Reshaping a nanobody against a cyanobacterial Rubisco small subunit

The target is the small subunit of ribulose bisphosphate carboxylase (Rubisco), the carbon-fixing enzyme, from cyanobacteria; the sequence may be just one domain. The site spans its N-terminus, two helical stretches, a short strand and the C-terminal tail.

Target sequence: MNGSLTIAWIREVLSQKFYIGVEQADTRRFRANSWSDCGVIRATQEEEAIAAVAQLLQRYPHQYVRLFSINPGTRQRGSGLVIQQPDVL

Starting nanobody: EVQLVESGGGLVQAGGSLRLSCAASGSNSNFFNVRWYRQAPGKQRELVASILFTLSTNYVDSVKGRFTISRDNAENTLYLQMNSLKPEDTAVYYCWDLREGDGLYSYWGQGTQVTVSS

Modelled complex:
Amino acid sequence: MNGSLTIAWIREVLSQKFYIGVEQADTRRFRANSWSDCGVIRATQEEEAIAAVAQLLQRYPHQYVRLFSINPGTRQRGSGLVIQQPDVL
Amino acid sequence: EVQLVESGGGLVQAGGSLRLSCAASGSNSNFFNVRWYRQAPGKQRELVASILFTLSTNYVDSVKGRFTISRDNAENTLYLQMNSLKPEDTAVYYCWDLREGDGLYSYWGQGTQVTVSS
């Protein structure tokens, strides 16, 4: 159950007291590295952050979705993880 | 590499039930997100049900209260319980499986026919 790479990544980001940025892209924008901003998850509790990520995956069910860490002090964008790809044949 | 094999389809009278299974084989990667789709003749493939890594589920309105998606991690198998079936549910049903491993990989099953007679 807790073997998810996405959950492990979220846990690490929250342990650093960082926020989670979210972006989405269709295939064309993904190939052009042109992501659309989906907002920032500022949750401090793992369960809350996971629920927010799940909600965004449901909102963009046919898109690439990626997460990235945000240092709130420096506003620098950190490591990222793509957690969804399109459901095409 | 993962292979998905759907089963459990068939012919059933309206009001009846079927349980579709989607067995995954060939990998030790973890389930991440799972979906069932269906495609009726002459129509586009539509999303029917999903279950996320959080176990949160979602359904298309036409099946809410009648269909239940679930998974069994120990058996590496996904299910769609279909109750109160209607002729409109007649379609080929496909599972789609997004898995986490040494990357992110998605797989389609080959489909199982469900036919609901009036």
């Amino acid at each position: 159950m807790n073997g998810s790479l996405t959950i492990a990544w979220i846990r690490e980001v929250l342990s650093q007291k960082f926020y989670i940025g979210v972006e989405q892209a269709d295939t064309r924008r993904f190939r052009a590295n042109s992501w659309s901003d989906c907002g920032v998850i500022r949750a401090t509790q793992e369960e809350e952050a996971i629920a927010a990520v799940a909600q965004l995956l449901q909102r963009y069910p046919h898109q690439y979705v990626r997460l990235f860490s945000i240092n709130p002090g420096t506003r620098q964008r950190g490591s990222g993880l793509v957690i969804q790809q399109p459901d095409v044949l | 590499e993962v292979q998905l094999v759907e089963s459990g389809g068939g012919l059933v009278q309206a009001g009846g039930s079927l349980r579709l299974s989607c067995a995954a084989s060939g990998s030790n990667s973890n389930f991440f997100n799972v979906r069932w789709y269906r495609q009726a003749p002459g129509k586009q493939r539509e999303l029917v049900a999903s279950i996320l890594f959080t176990l949160s589920t979602n359904y298309v309105d036409s099946v809410k209260g009648r269909f239940t998606i679930s998974r069994d991690n120990a058996e590496n198998t996904l299910y769609l319980q279909m109750n109160s079936l209607k002729p409109e549910d007649t379609a080929v049903y496909y599972c789609w499986d997004l898995r986490e491993g040494d990357g992110l990989y998605s797989y389609w099953g080959q489909g199982t026919q469900v036919t609901v007679s009036s």

Residues are numbered sequentially along each chain, not by an antibody scheme. All structures are computed, and every verdict on binding is a prediction from the modeled interface. Each variant alters the working design, the best nanobody so far, and is compared with it.

1. The first variant combines Phe32Tyr (CDR1), Asn58Val (CDR2), and Glu100Asp and Gly101Glu (CDR3). Phe32 rests on target Thr6 and Ile83, Glu100 hydrogen-bonds along target Ser4 to Thr6, and Asn58 and Gly101 graze target Gln58 and Leu5, respectively. The predicted effect is strongly negative. No reliable complex emerges; the shorter aspartate may miss its partners, but no substitution can be singled out.

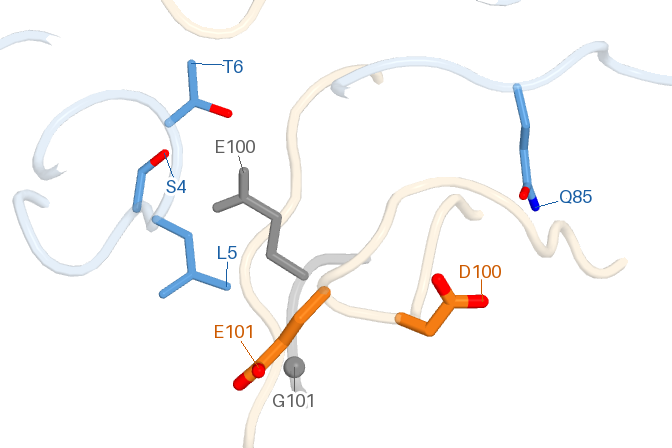
Glu100Asp and Gly101Glu overlaid on the earlier pose near target Ser4, Leu5 and Thr6, with old side chains gray, new ones orange and target residues blue. Each close-up shows one of several predicted models, with close polar atoms joined by dashes; the text goes by what most predictions agree on, which may be fewer bonds.

2. Phe53Val shrinks a CDR2 residue that lies against target Thr6, Ile7, Ile50 and Leu57. It is predicted to be very harmful, leaving the binding mode uncertain. Valine is probably too short to span this largely hydrophobic patch.

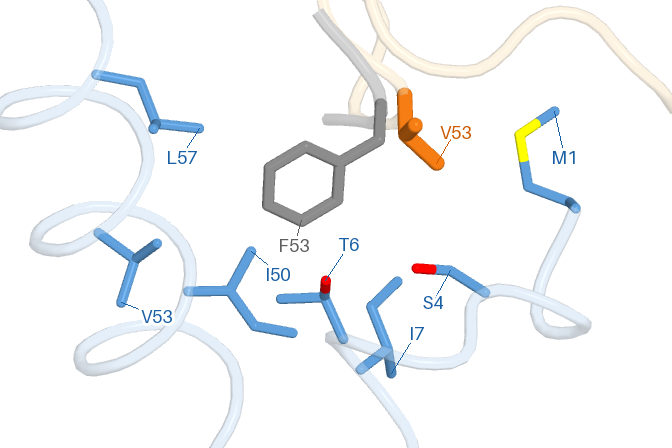
Phe53Val overlaid on the earlier pose, near target Thr6, Ile7, Ile50 and Leu57.

3. Ser56Gln and Asn58Asp in CDR2 join Tyr105Asp and Ser106Arg in CDR3. The serines hydrogen-bond to target Gln58 and Gln85, respectively, while Asn58 and Tyr105 are peripheral. Together they have a large negative predicted effect. Without a dependable model, disrupted hydrogen bonds cannot be distinguished from poorly placed charges.

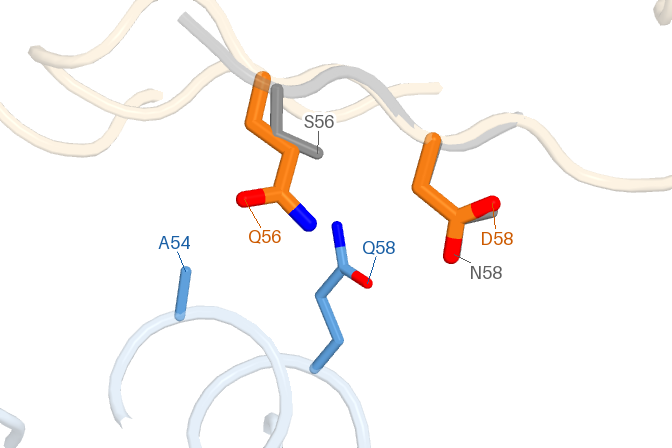
Ser56Gln and Asn58Asp overlaid on the earlier pose, beside target Ala54 and Gln58.

4. At the base of CDR3, Trp96Asn replaces a ring that leans on target Asp87. The prediction is sharply negative, with no convincing placement of the nanobody. Asparagine likely offers too little surface to support the target's tail.

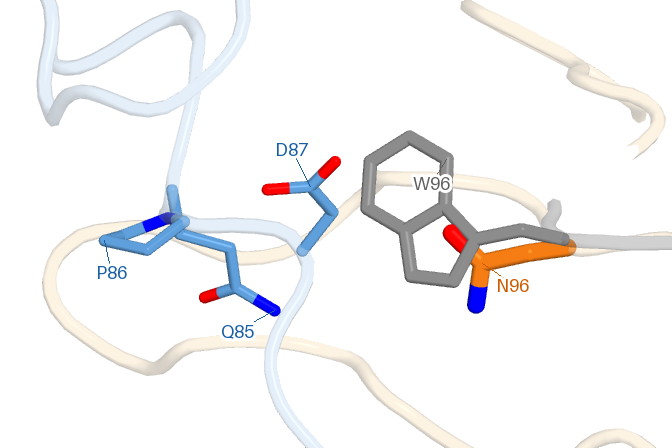
Trp96Asn overlaid on the earlier pose, by target Gln85, Pro86 and Asp87.

5. Phe53Arg returns to the ring contacting target Thr6, Ile7, Ile50 and Leu57. This substitution is predicted to be highly harmful. The complex becomes uncertain, plausibly because burying a charge among nonpolar side chains is costly.

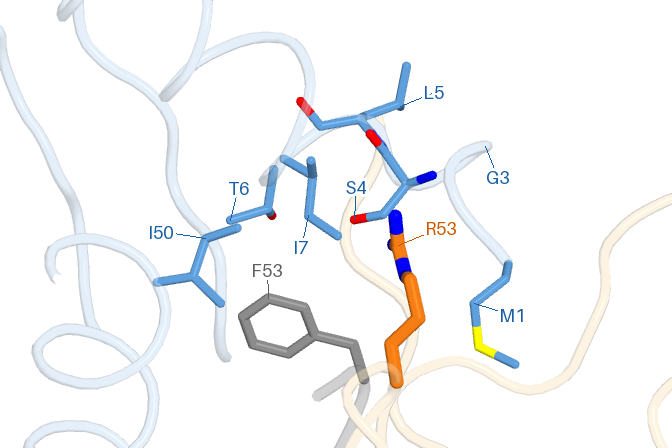
Phe53Arg overlaid on the earlier pose, near target Thr6, Ile7 and Ile50.

6. Gly101Ala adds a methyl group where CDR3 only brushes target Leu5. The predicted effect is strongly negative, and no trustworthy pose results. Contacts do not explain this; the loop may need a backbone conformation that glycine adopts most easily.

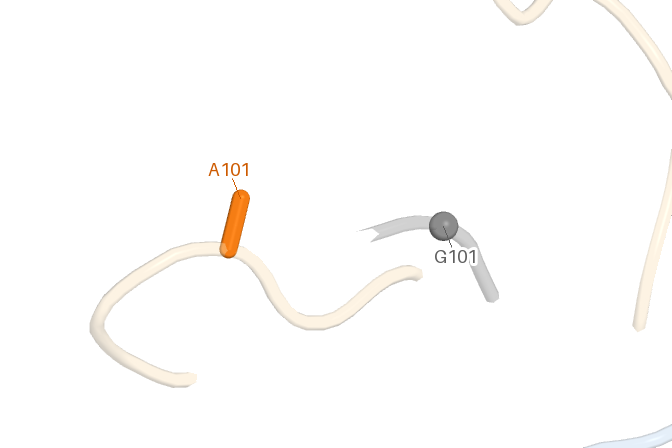
Gly101Ala overlaid on the earlier pose, with no target residue close enough to draw.

7. Leu52Phe enlarges a CDR2 side chain nestled against target Ala54 and Gln58. It is predicted to be very harmful. The modeled arrangement is unreliable, but a rigid ring may be too bulky against this helix.

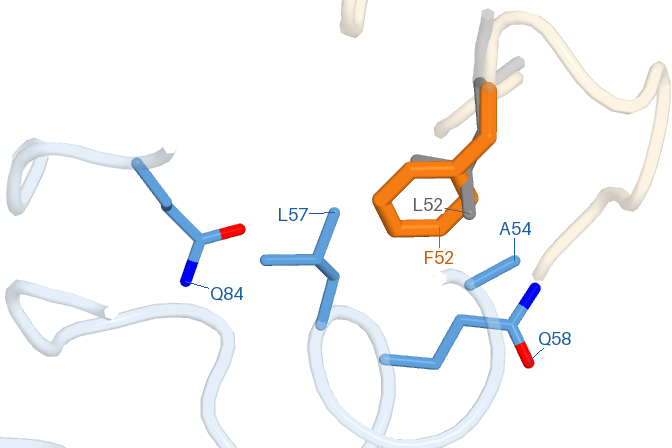
Leu52Phe with target Ala54, Leu57, Gln58 and Gln84.

8. Phe32Leu trims the CDR1 residue touching target Thr6 and Ile83. The predicted effect is strongly positive, and this becomes the working design. Leu32 keeps only the Ile83 contact, while nanobody Asn30 hydrogen-bonds to target Ser4 and Phe31 engages target Asn2 and Gly3. The smaller side chain perhaps lets CDR1 settle against the N-terminus, although Phe53 loses target Ile50 and Leu57, and Glu100 its bond to target Ser4.

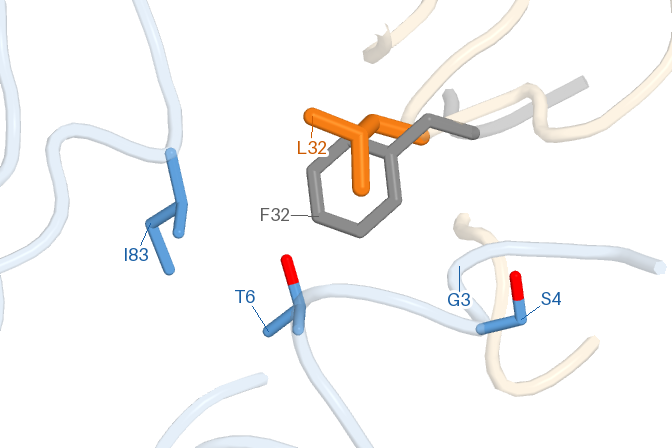
Phe32Leu with target Gly3, Ser4, Thr6 and Ile83.

9. Next come Leu32Phe, Leu52Phe, Thr57Ile and Leu104Val. Leu32 touches target Ile83, Leu52 meets target Ala54, Leu57 and Gln58, Thr57 skims that glutamine, and Leu104 in CDR3 covers target Val82 to Gln85. The combination is predicted to be very harmful and yields no credible complex. Both phenylalanines fared worse than leucine earlier, so the other substitutions cannot be judged.

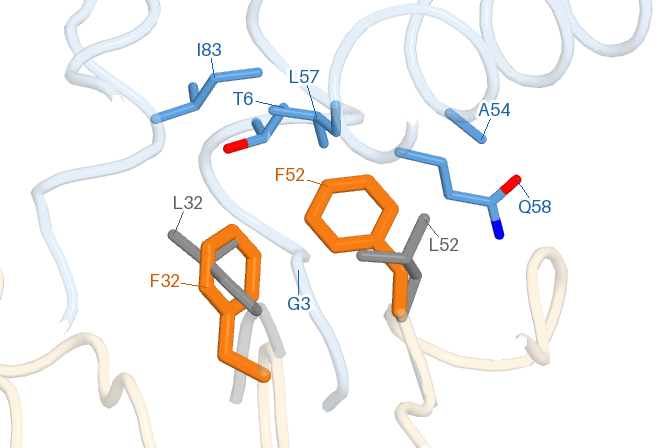
Leu52Phe and Leu32Phe overlaid on the earlier pose, near target Thr6, Ala54, Leu57 and Ile83.

10. Asn33Lys, Leu52Thr, Thr57Arg and Gly101Ser alter all three CDRs. Leu52 sits on target Ala54, Leu57 and Gln58; the others make only glancing contact, with target Gln84, Gln58 and Leu5 in turn. A strongly negative effect is predicted, with the pose unresolved. Reduced hydrophobic contact or the lost glycine could each contribute.

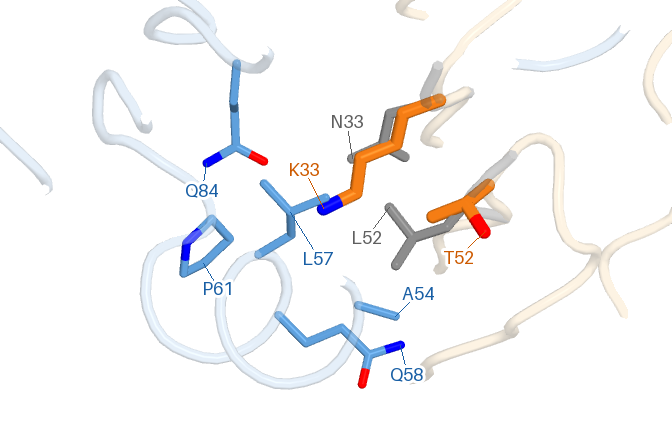
Leu52Thr and Asn33Lys overlaid on the earlier pose, near target Ala54, Leu57, Gln58 and Gln84.

11. Phe53Leu changes a ring that now touches target Asn2, Gly3, Thr6 and Ile7. It is predicted to be highly harmful here, and no dependable pose is found. In this arrangement, leucine may be unable to replace the ring's broad surface.

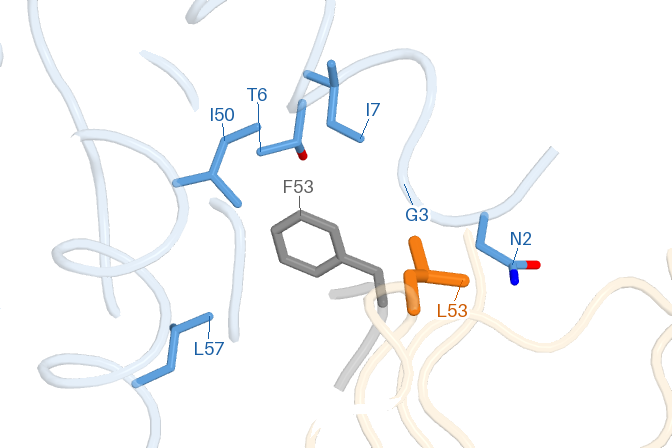
Phe53Leu overlaid on the earlier pose, near target Asn2, Gly3, Thr6 and Ile7.

12. Leu52Ile, Leu55Arg and Asn58Phe in CDR2 accompany Ser106Gln. Leu52 contacts target Ala54, Leu57 and Gln58, Leu55 and Asn58 hardly reach the target, and Ser106 hydrogen-bonds to target Gln85. The set is predicted to be helpful and is carried forward. Ile52 preserves leucine's contacts, Arg55 forms a salt bridge with target Glu47 and touches Ile50, and Phe58 covers target Ala54, Gln55 and Gln58. Gln106 hydrogen-bonds to the backbone of target Pro86 and Val88. Nanobody Ser50 also gains a bond to target Gln58, though CDR1 loses its recent N-terminal contacts. Broader coverage probably explains the gain, but no substitution is tested alone.

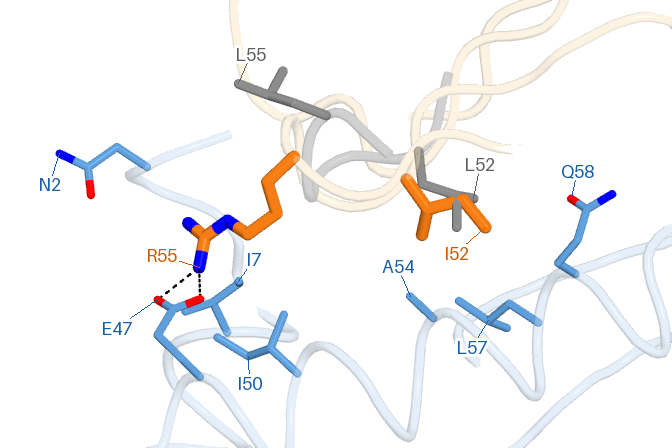
Leu52Ile and Leu55Arg with target Glu47, Ile50, Ala54, Leu57 and Gln58.

13. Phe53Leu is tried again, with the ring now against target Thr6, Ile7, Ile50, Val53, Ala54 and Leu57. This time it is predicted to be harmless, without improving enough to be kept. Leucine retains all these contacts except Ile7, while nanobody Ser50 loses its bond to target Gln58. The remodeled CDR2 may make the ring less essential, showing how much an outcome depends on its background.

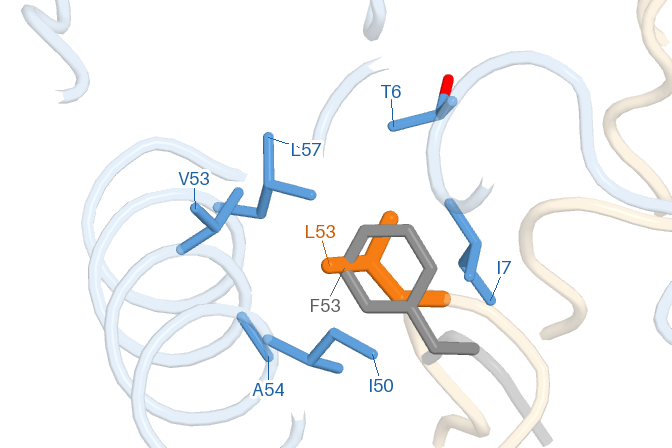
Phe53Leu with target Thr6, Ile7, Ile50, Val53, Ala54 and Leu57.

14. Phe31Val alters a CDR1 residue that just reaches target Met1. The predicted effect is neutral, so the working design stands. Valine skims target Asn2, and nanobody Leu98 loses contact with target Gln85. The ring apparently contributes little here.

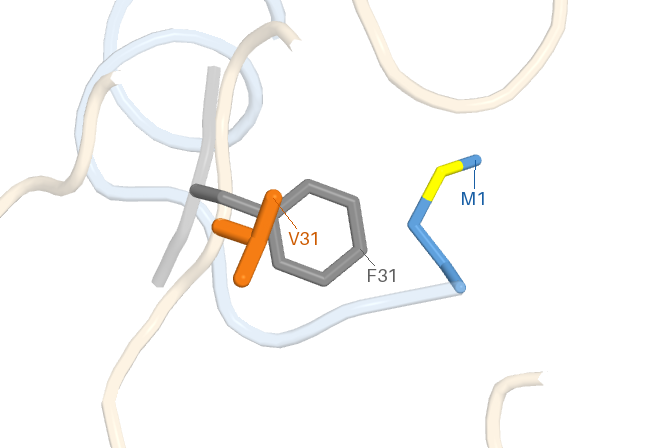
Phe31Val beside target Met1.

15. Leu104Ala shortens the CDR3 side chain lying along target Val82 to Gln85. The predicted effect is strongly negative. Ala104 makes a backbone hydrogen bond to target Gln85 but loses the packing, and nanobody Trp108 loses its bond to target Val88. Scattered new contacts seemingly cannot replace leucine's coverage of the strand.

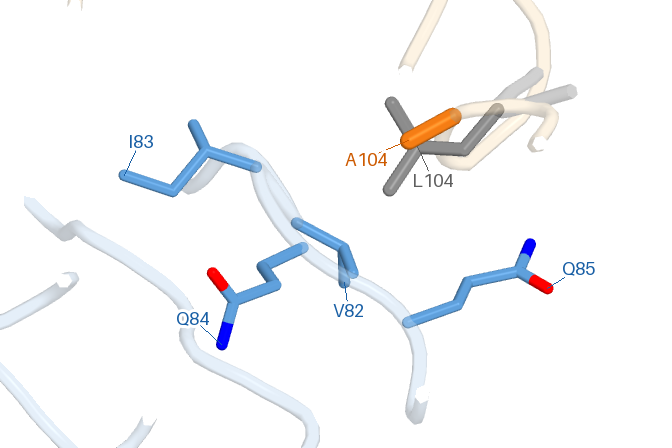
Leu104Ala with target Val82, Ile83, Gln84 and Gln85.

16. Thr54Gly removes a CDR2 side chain that at this stage only grazes target Met1. It is predicted to be helpful and enters the working design. Gly54 itself merely brushes target Asn2, but nanobody Asn30 now rests on target Ser4 and hydrogen-bonds to it. The benefit looks indirect, perhaps from extra room or flexibility near the target's N-terminus.

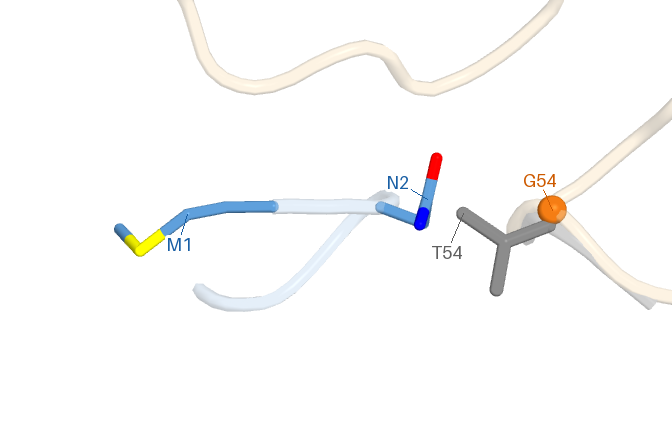
Thr54Gly beside target Met1 and Asn2.

17. Gly101Asp places a charge where CDR3 lightly touches target Leu5. The substitution is predicted to be harmful. Aspartate adds no real contact, and nanobody Asn30 loses target Ser4, which Leu32 and Glu100 engage instead. As with alanine, losing glycine's backbone freedom may be responsible.

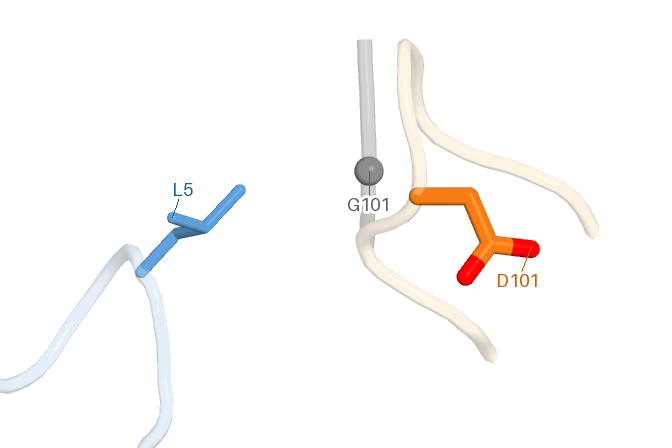
Gly101Asp beside target Leu5.

The best design overall is variant 16, carrying Phe32Leu, Leu52Ile, Thr54Gly, Leu55Arg, Asn58Phe and Ser106Gln. It is predicted to bind far better than the starting nanobody, and its interface is modeled with confidence.

Final nanobody: EVQLVESGGGLVQAGGSLRLSCAASGSNSNFLNVRWYRQAPGKQRELVASIIFGRSTFYVDSVKGRFTISRDNAENTLYLQMNSLKPEDTAVYYCWDLREGDGLYQYWGQGTQVTVSS

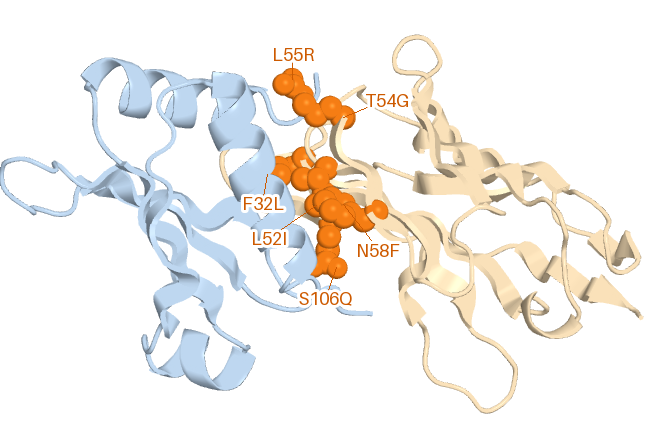
The final complex, with the target pale blue, the nanobody pale orange and side chains that differ from the start as orange spheres.

Against the target's helices, the predictions favor a sizable hydrophobic residue at nanobody position 53: phenylalanine, or leucine in the later background. Position 52 suits leucine or isoleucine. Arg55 facing target Glu47 and Phe58 over the same helix are favored as part of a group with Ile52 and Gln106.

Along the target's strand and tail, the predictions favor Leu104 over target Val82 to Gln85, Trp96 against target Asp87, and leucine rather than phenylalanine at nanobody position 32. Gln106 bonds to the tail's backbone, supported by framework residues Tyr37, Arg45 and Trp108, which are never varied. The target's N-terminus takes hydrogen bonds from nanobody Asn30, Glu100 and the backbone of Phe31, and glycine is favored at nanobody positions 54 and 101, despite making little contact.

On the nanobody, the predictions argue against valine or arginine at 53, phenylalanine at 52, much smaller side chains at 96 or 104, and replacing Gly101.